Client: My target is a STAS/SEC14 domain-containing protein from Desulfovibrionaceae. The site is a mostly helical surface where hydrophobic side chains lie among charged and polar ones, and the starting design is a 77-residue minibinder.

Target sequence: MSFDLLFEIRDGYVVGVVTGVIDTPEELLRKIRTMVHKGLDSHLTRFLMDERGLELRLDPHDIIQVADLLEEHNIQSMGGRSACLCNPRLMEQYRACETVYHNRSLSYRVFEREEEAVAWLMR

Starting design: EEELSEEEEKEEKKREILMAMRAQLFLKHVRRYEFEMALRRAKNDPEKRRKLIEDFEEYLEEFVEEFEELEEELARL

Co-folded model of the target and the binder:
Amino acid sequence: MSFDLLFEIRDGYVVGVVTGVIDTPEELLRKIRTMVHKGLDSHLTRFLMDERGLELRLDPHDIIQVADLLEEHNIQSMGGRSACLCNPRLMEQYRACETVYHNRSLSYRVFEREEEAVAWLMR
Amino acid sequence: EEELSEEEEKEEKKREILMAMRAQLFLKHVRRYEFEMALRRAKNDPEKRRKLIEDFEEYLEEFVEEFEELEEELARL
């Protein structure tokens, strides 16, 4: 399956809009790689990821595999934050992702509303 | 808010460069993983395998250039 990712730079954070399907851990890693690259190019470490148009089809083991790789490379030490907007139907799945990332000191939270996400992101 | 001394500015810039280098190594690791998976999917397609190898080699050249630029910047501090 495949996804599209579009970025917009705002004052102090990057907005990423993701649409399509992610159903392999390598696709999730490709999304994350692209985010990290954009952050480097823009000198920003805060992301608002609008994934309301994304269908995330990964099981818990896939998510853990990705999170372990991020931890292994000390991505958490870059001091960044990611606020995510998800399809409400997938909220339970996204909340599980929060737990996996938080256990690895990755700053990641999921929101239904953009204003709440931005408020947390810029805090 | 607090103004930084010349020494503190130098140390902050050094940390930024080292973080960028670490991020570049992460990007390379993930790109290599993507390449390996794509190669497995194309095991019976010689034309696609050749294209994948060429694209990955091009990426590696870009990585070396970017990493060398960071090393040069660090050396100037």

How do the two meet?

Consultant: The structures and outcomes are all computed rather than measured, so read any effect on binding as a prediction. The binder uses its first helix, where all the substitutions lie. Its Phe26 sits among the target's Ile32, Val36, Leu70, His73 and Ile75, while its Glu34 and Arg41 form salt bridges with target Arg33 and Glu26, respectively. Each design is compared with the reference, the best so far, beginning with your starting sequence.

Client: What does L27W do?

Consultant: It makes a far poorer predicted binder. Binder Leu27 rests against the target's Arg33, Val36 and His37, but with tryptophan there the model cannot place the binder reliably. The large indole ring may not fit so close to the target helix.

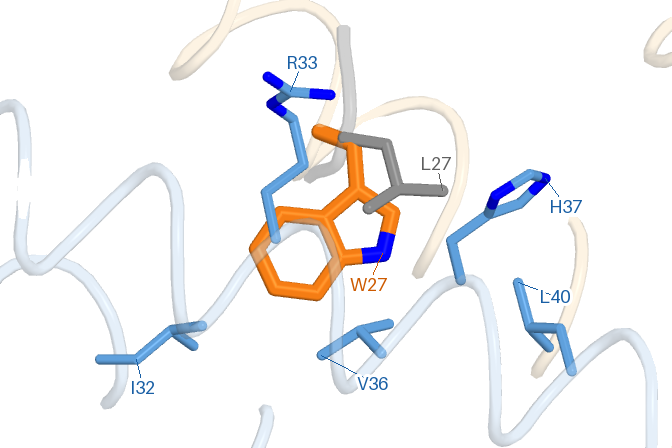
L27W laid onto the reference pose near target Arg33, Val36 and His37, with the old side chain gray, the new one orange and target residues blue. Only one of the repeated predictions is pictured each time, with dashes for its possible hydrogen bonds; the text follows the consensus of the predictions, so the two can differ.

Client: How does A20N compare?

Consultant: It is predicted to be neutral, so the reference stays. Alanine and asparagine both just graze target Leu40, which suggests that this position is peripheral enough to accept a small polar group.

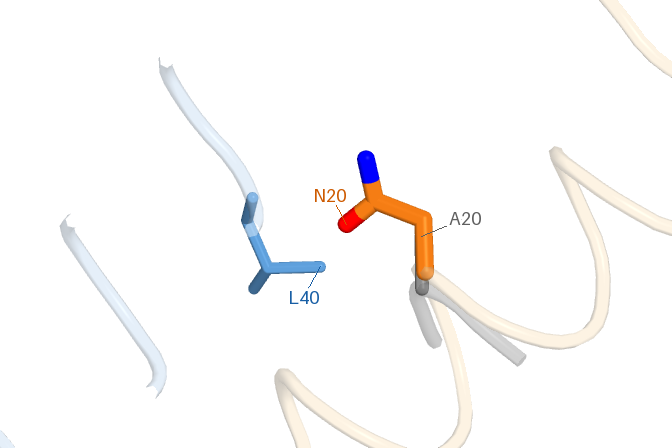
A20N beside target Leu40.

Client: What about V30W/E34Y?

Consultant: That design ranks far lower. Binder Val30 lies against target Leu29 and Arg33, and binder Glu34 touches target Arg30 besides pairing with Arg33. With both replaced, no dependable complex emerges. Crowding and the loss of a negative charge are both plausible causes, but they cannot be separated here.

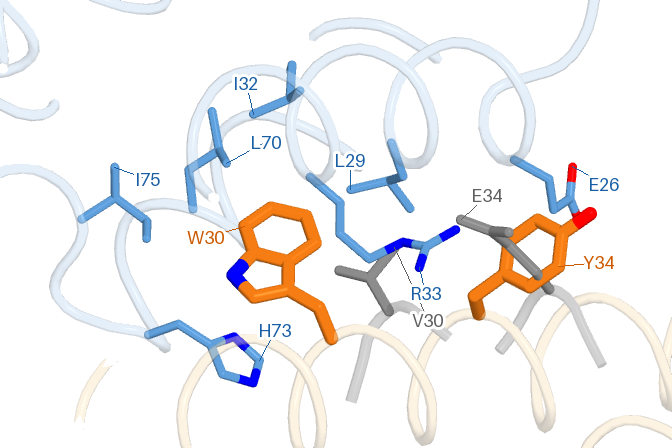
V30W/E34Y with target Glu26, Leu29, Ile32 and Arg33.

Client: And F26Y/V30W?

Consultant: It is far less likely to bind, by the model, and its placement is uncertain. Tyrosine adds a hydroxyl to a ring that sat in largely nonpolar surroundings, while tryptophan demands much more room than valine. Both designs containing V30W fare badly, though neither isolates it.

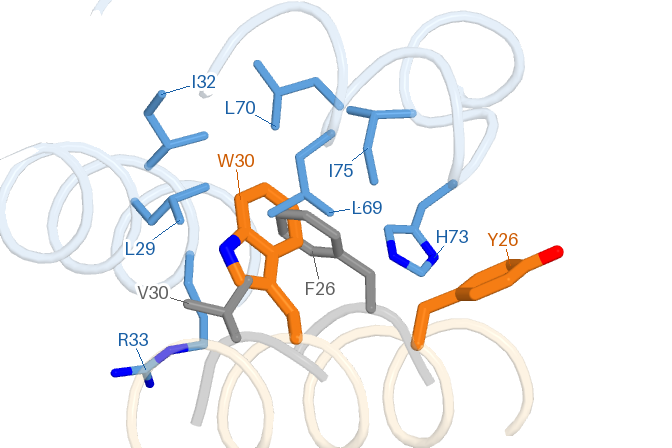
F26Y/V30W among target Leu29, Arg33, Leu70, His73 and Ile75.

Client: What happens with F26Y/E34R?

Consultant: The pair is predicted to be strongly deleterious, and leaves no trustworthy arrangement to inspect. Arginine puts a positive charge where binder Glu34 met target Arg30 and Arg33, so repulsion is a reasonable inference. The tyrosine could also contribute.

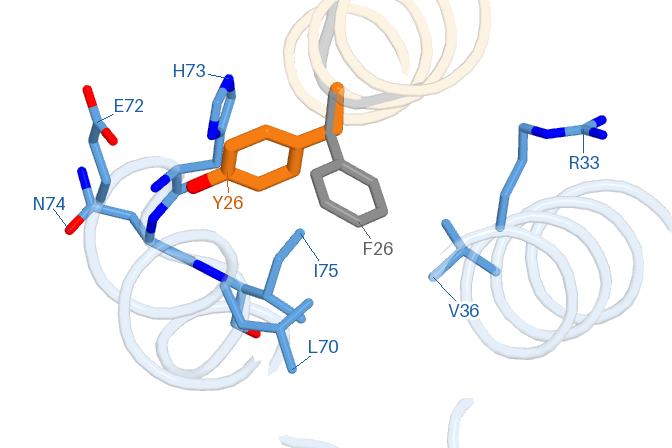
F26Y from this design, laid onto the reference pose near target Val36, Leu70, His73 and Ile75.

Client: Where does Q24W/L27R rank?

Consultant: Far lower, with no settled position on the target. Binder Gln24 only brushed target Leu40, whereas binder Leu27 had a nonpolar contact with target Val36, beside Arg33 and His37. Arginine might sacrifice that contact and repel target Arg33, but the added tryptophan's share is unknown.

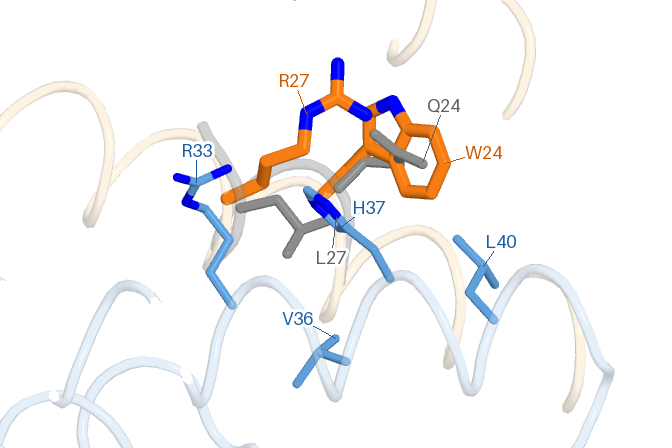
Q24W/L27R facing target Arg33, Val36, His37 and Leu40.

Client: What comes of H29N?

Consultant: It gives a better predicted binder and becomes the reference. Binder His29 leaned on target Leu69 and His73. Asparagine gives up the leucine but stays against His73 and hydrogen-bonds to it, so a compact amide appears to suit that neighbor. Elsewhere, binder Gln24 gains contact with target Leu40, and binder Phe26 with target Met78. Binder Tyr33 trades its contact with target Glu26 for a hydrogen bond to Gln65. The benefit may be spread across these shifts.

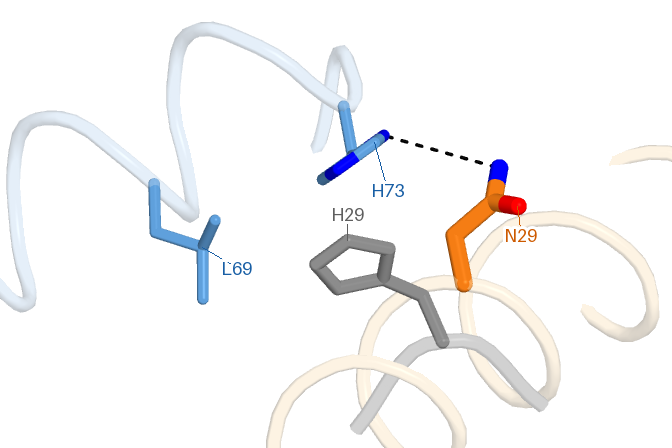
H29N beside target Leu69 and His73.

Client: How does L27I fare on that background?

Consultant: It ranks higher and is carried forward with H29N. Isoleucine meets the same target residues as leucine: Arg33, Val36 and His37. Binder Glu34 also shifts its packing from target Leu29 to Arg33. Branching nearer the backbone may give a snugger fit, but the contacts alone do not explain the gain.

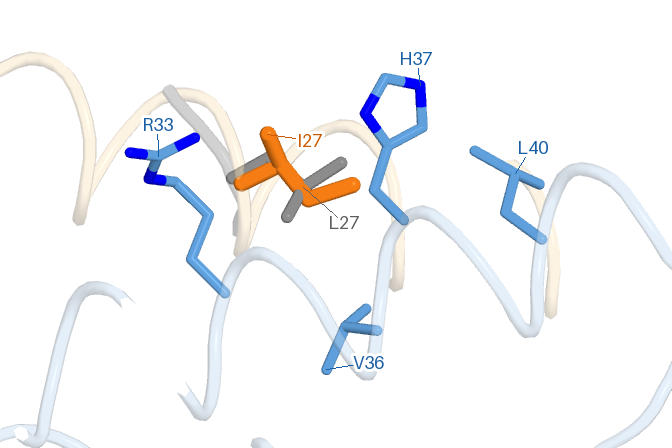
L27I with target Arg33, Val36, His37 and Leu40.

Client: What is the effect of F26I?

Consultant: The design is much less likely to bind, by the model. The phenyl ring reached target Ile32, Val36, Leu70, His73, Ile75 and Met78, and isoleucine retains only Ile75 and Met78. Being hydrophobic seems insufficient without the ring's reach and shape.

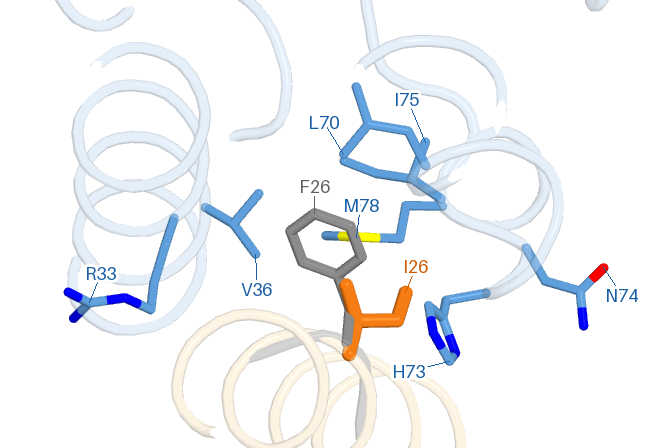
F26I among target Val36, Leu70, His73, Ile75 and Met78.

Client: And F26S?

Consultant: It ranks lower. Serine replaces the ring's packing with a hydrogen bond to the backbone of target His73, while binder Asn29 loses its own bond to that residue. Contacts with target Met78 and Leu40 pass from binder Met19 and Gln24 to Ala23 and Ile27. Those adjustments apparently cannot make up for the ring.

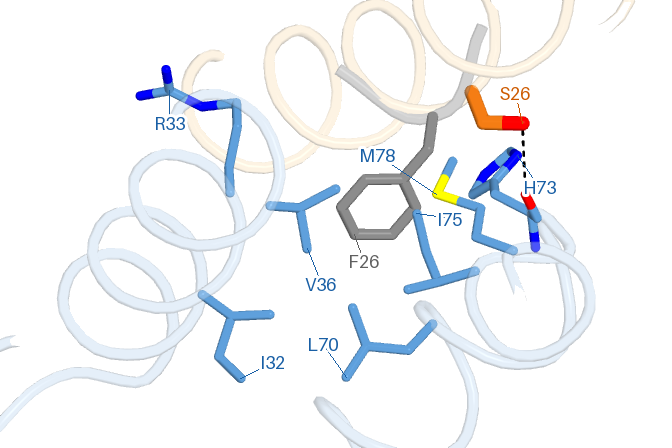
F26S near target Val36, Leu70, His73 and Ile75.

Client: What does the model make of F26T?

Consultant: It is a far poorer predicted binder. Threonine only skims target Val36, Leu70 and His73, and binder Met19 loses target Met78. Missing ring contacts are again the likely cause. Size alone does not set the penalty, since the smaller serine costs less, perhaps thanks to its hydrogen bond.

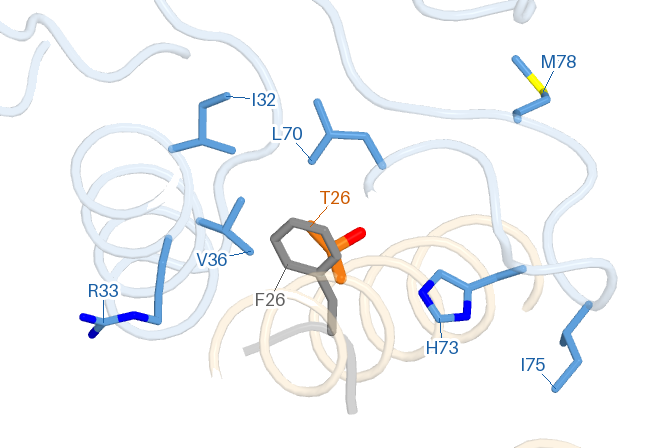
F26T with target Val36, Leu70, His73 and Met78.

Client: How about Y33F/E34A?

Consultant: Together they are predicted to be strongly deleterious. In the reference, binder Tyr33 lies against target Glu26, Leu29 and Leu69, and binder Glu34 against target Arg30 and Arg33. Without the hydroxyl and the carboxylate, the model finds no convincing fit. Alanine cannot keep the salt bridge to target Arg33, which may matter, but neither substitution is isolated.

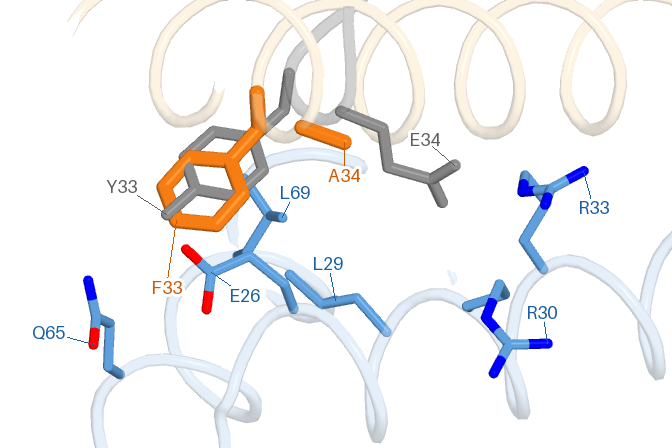
Y33F/E34A near target Glu26, Leu29, Arg30, Arg33 and Leu69.

Client: What follows from F26K?

Consultant: The design ranks far lower and cannot be positioned with confidence. Lysine offers a flexible, charged chain to the patch around target Val36, Leu70 and Ile75. It would probably lose the ring's packing and pay a price for burying its charge.

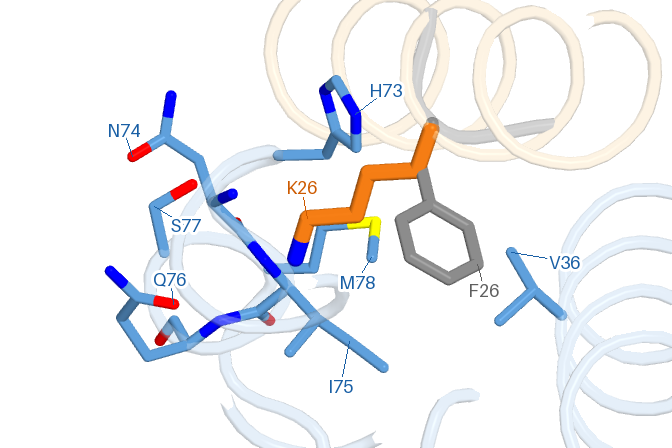
F26K laid onto the reference pose near target Val36, His73, Ile75 and Met78.

Client: What about Y33D/A38M?

Consultant: This design is more likely to bind, by the model, and both substitutions join the reference. Binder Asp33 keeps tyrosine's contact with target Leu69, lets go of Glu26 and Leu29, and hydrogen-bonds to target His73, as binder Asn29 loses that bond. Binder Ala38 had no lasting contact, but the longer methionine reaches target Glu26. Binder Glu34 and Met37 also settle against target Leu29, with Met37 reaching target Pro25 too. The new polar partner, the wider packing or both could be responsible.

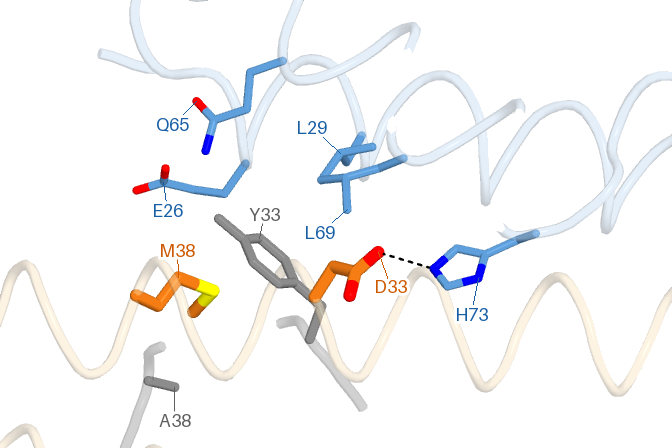
Y33D/A38M with target Glu26, Leu29, Gln65, Leu69 and His73.

Client: How does E12V compare?

Consultant: It ranks about the same and is not kept. Neither glutamate nor valine makes a persistent contact from this early part of the helix, which probably explains why removing the charge matters little.

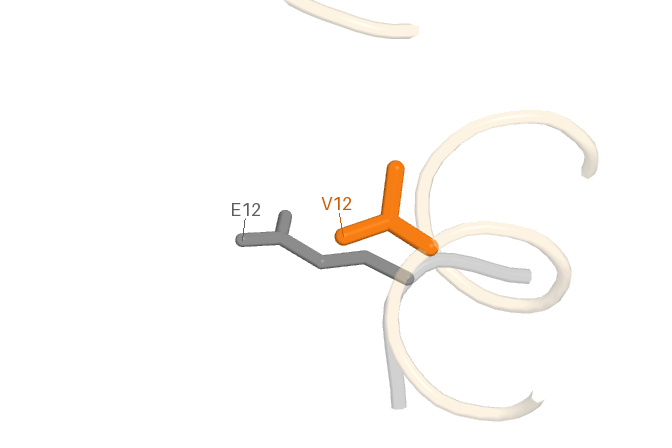
E12V, with no target residue close enough to be drawn.

Client: And F26I/R31H?

Consultant: It is a poorer predicted binder. Binder Ile26 again holds only target Ile75 and Met78. Binder His31 still touches target Arg33, without the close like charge that Arg31 brought. Binder Asp33 gains packing against target His73, but binder Val30 loses target Leu29 and Arg33, and binder Glu34 loses its hydrogen bond to the backbone of target Arg30. The drop is smaller than for F26I alone, but the reference has changed, so histidine cannot be credited.

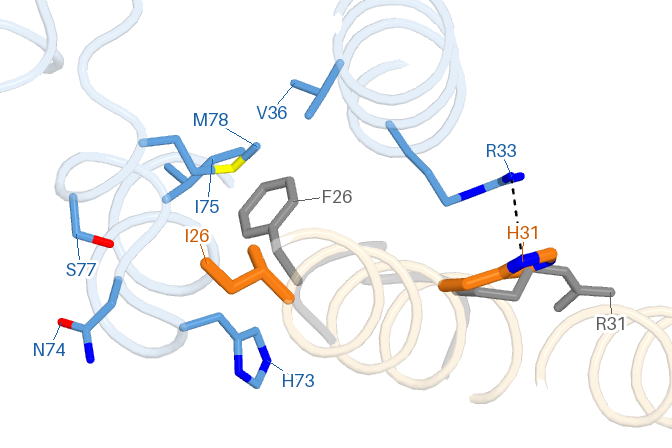
F26I/R31H near target Arg33, Val36, His73, Ile75 and Met78.

Client: What does M37L do?

Consultant: It is predicted to be neutral, and methionine stays. Leucine keeps the contacts with target Pro25 and Glu26 while dropping Leu29 and Gln65, suggesting that methionine's extra reach adds little here.

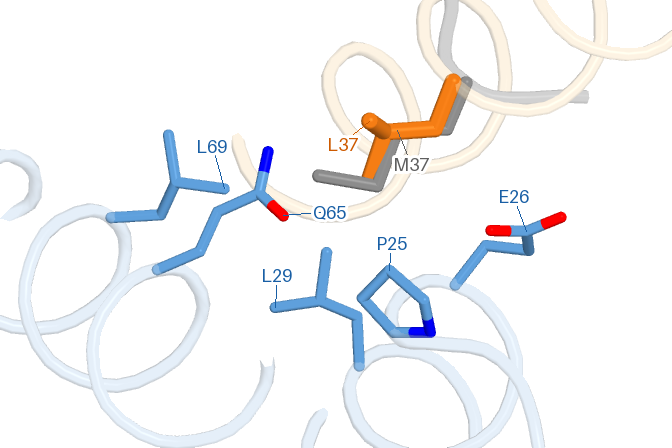
M37L beside target Pro25, Glu26, Leu29 and Gln65.

Client: Which design is best overall?

Consultant: The one carrying L27I/H29N/Y33D/A38M. It ranks far higher than the start, and its interface is modeled with confidence.

Final design: EEELSEEEEKEEKKREILMAMRAQLFIKNVRRDEFEMMLRRAKNDPEKRRKLIEDFEEYLEEFVEEFEELEEELARL

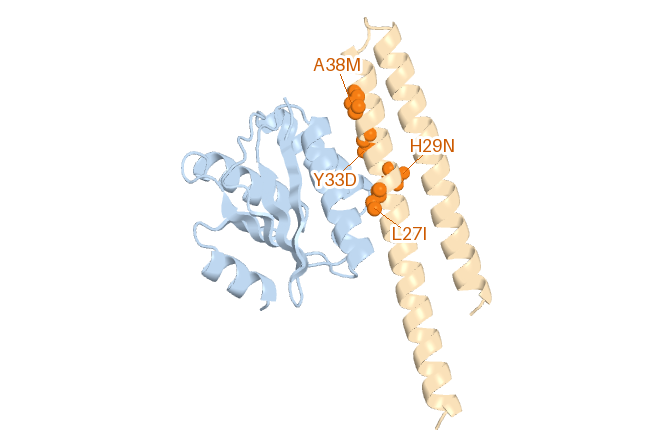
The final complex, with the target pale blue, the binder pale orange and the side chains of L27I/H29N/Y33D/A38M as orange spheres.

Client: So what does this target want from a binder?

Consultant: The predictions favor a helix with a closely fitted hydrophobic center. Keep phenylalanine at binder position 26, against target Val36, Leu70, His73, Ile75 and Met78. At position 27 they favor a medium aliphatic side chain, isoleucine over leucine. Binder Val30 covers target Leu29 and Arg33, although its role is never isolated.

Around that center, they favor short polar side chains facing target His73: asparagine at binder position 29, and aspartate at 33, whose support comes only together with Met38. Charges are matched by binder Glu34 opposite target Arg33 and binder Arg41 opposite target Glu26, the latter a modeled contact that no substitution probes. Binder position 37 accepts methionine or leucine, and positions 12 and 20 tolerate the substitutions tried.

The predictions argue against smaller or charged replacements for binder Phe26 and against tryptophan at 27. On the weaker evidence of paired substitutions, also avoid tyrosine at 26, arginine at 27, tryptophan at 30 and losing the carboxylate at 34.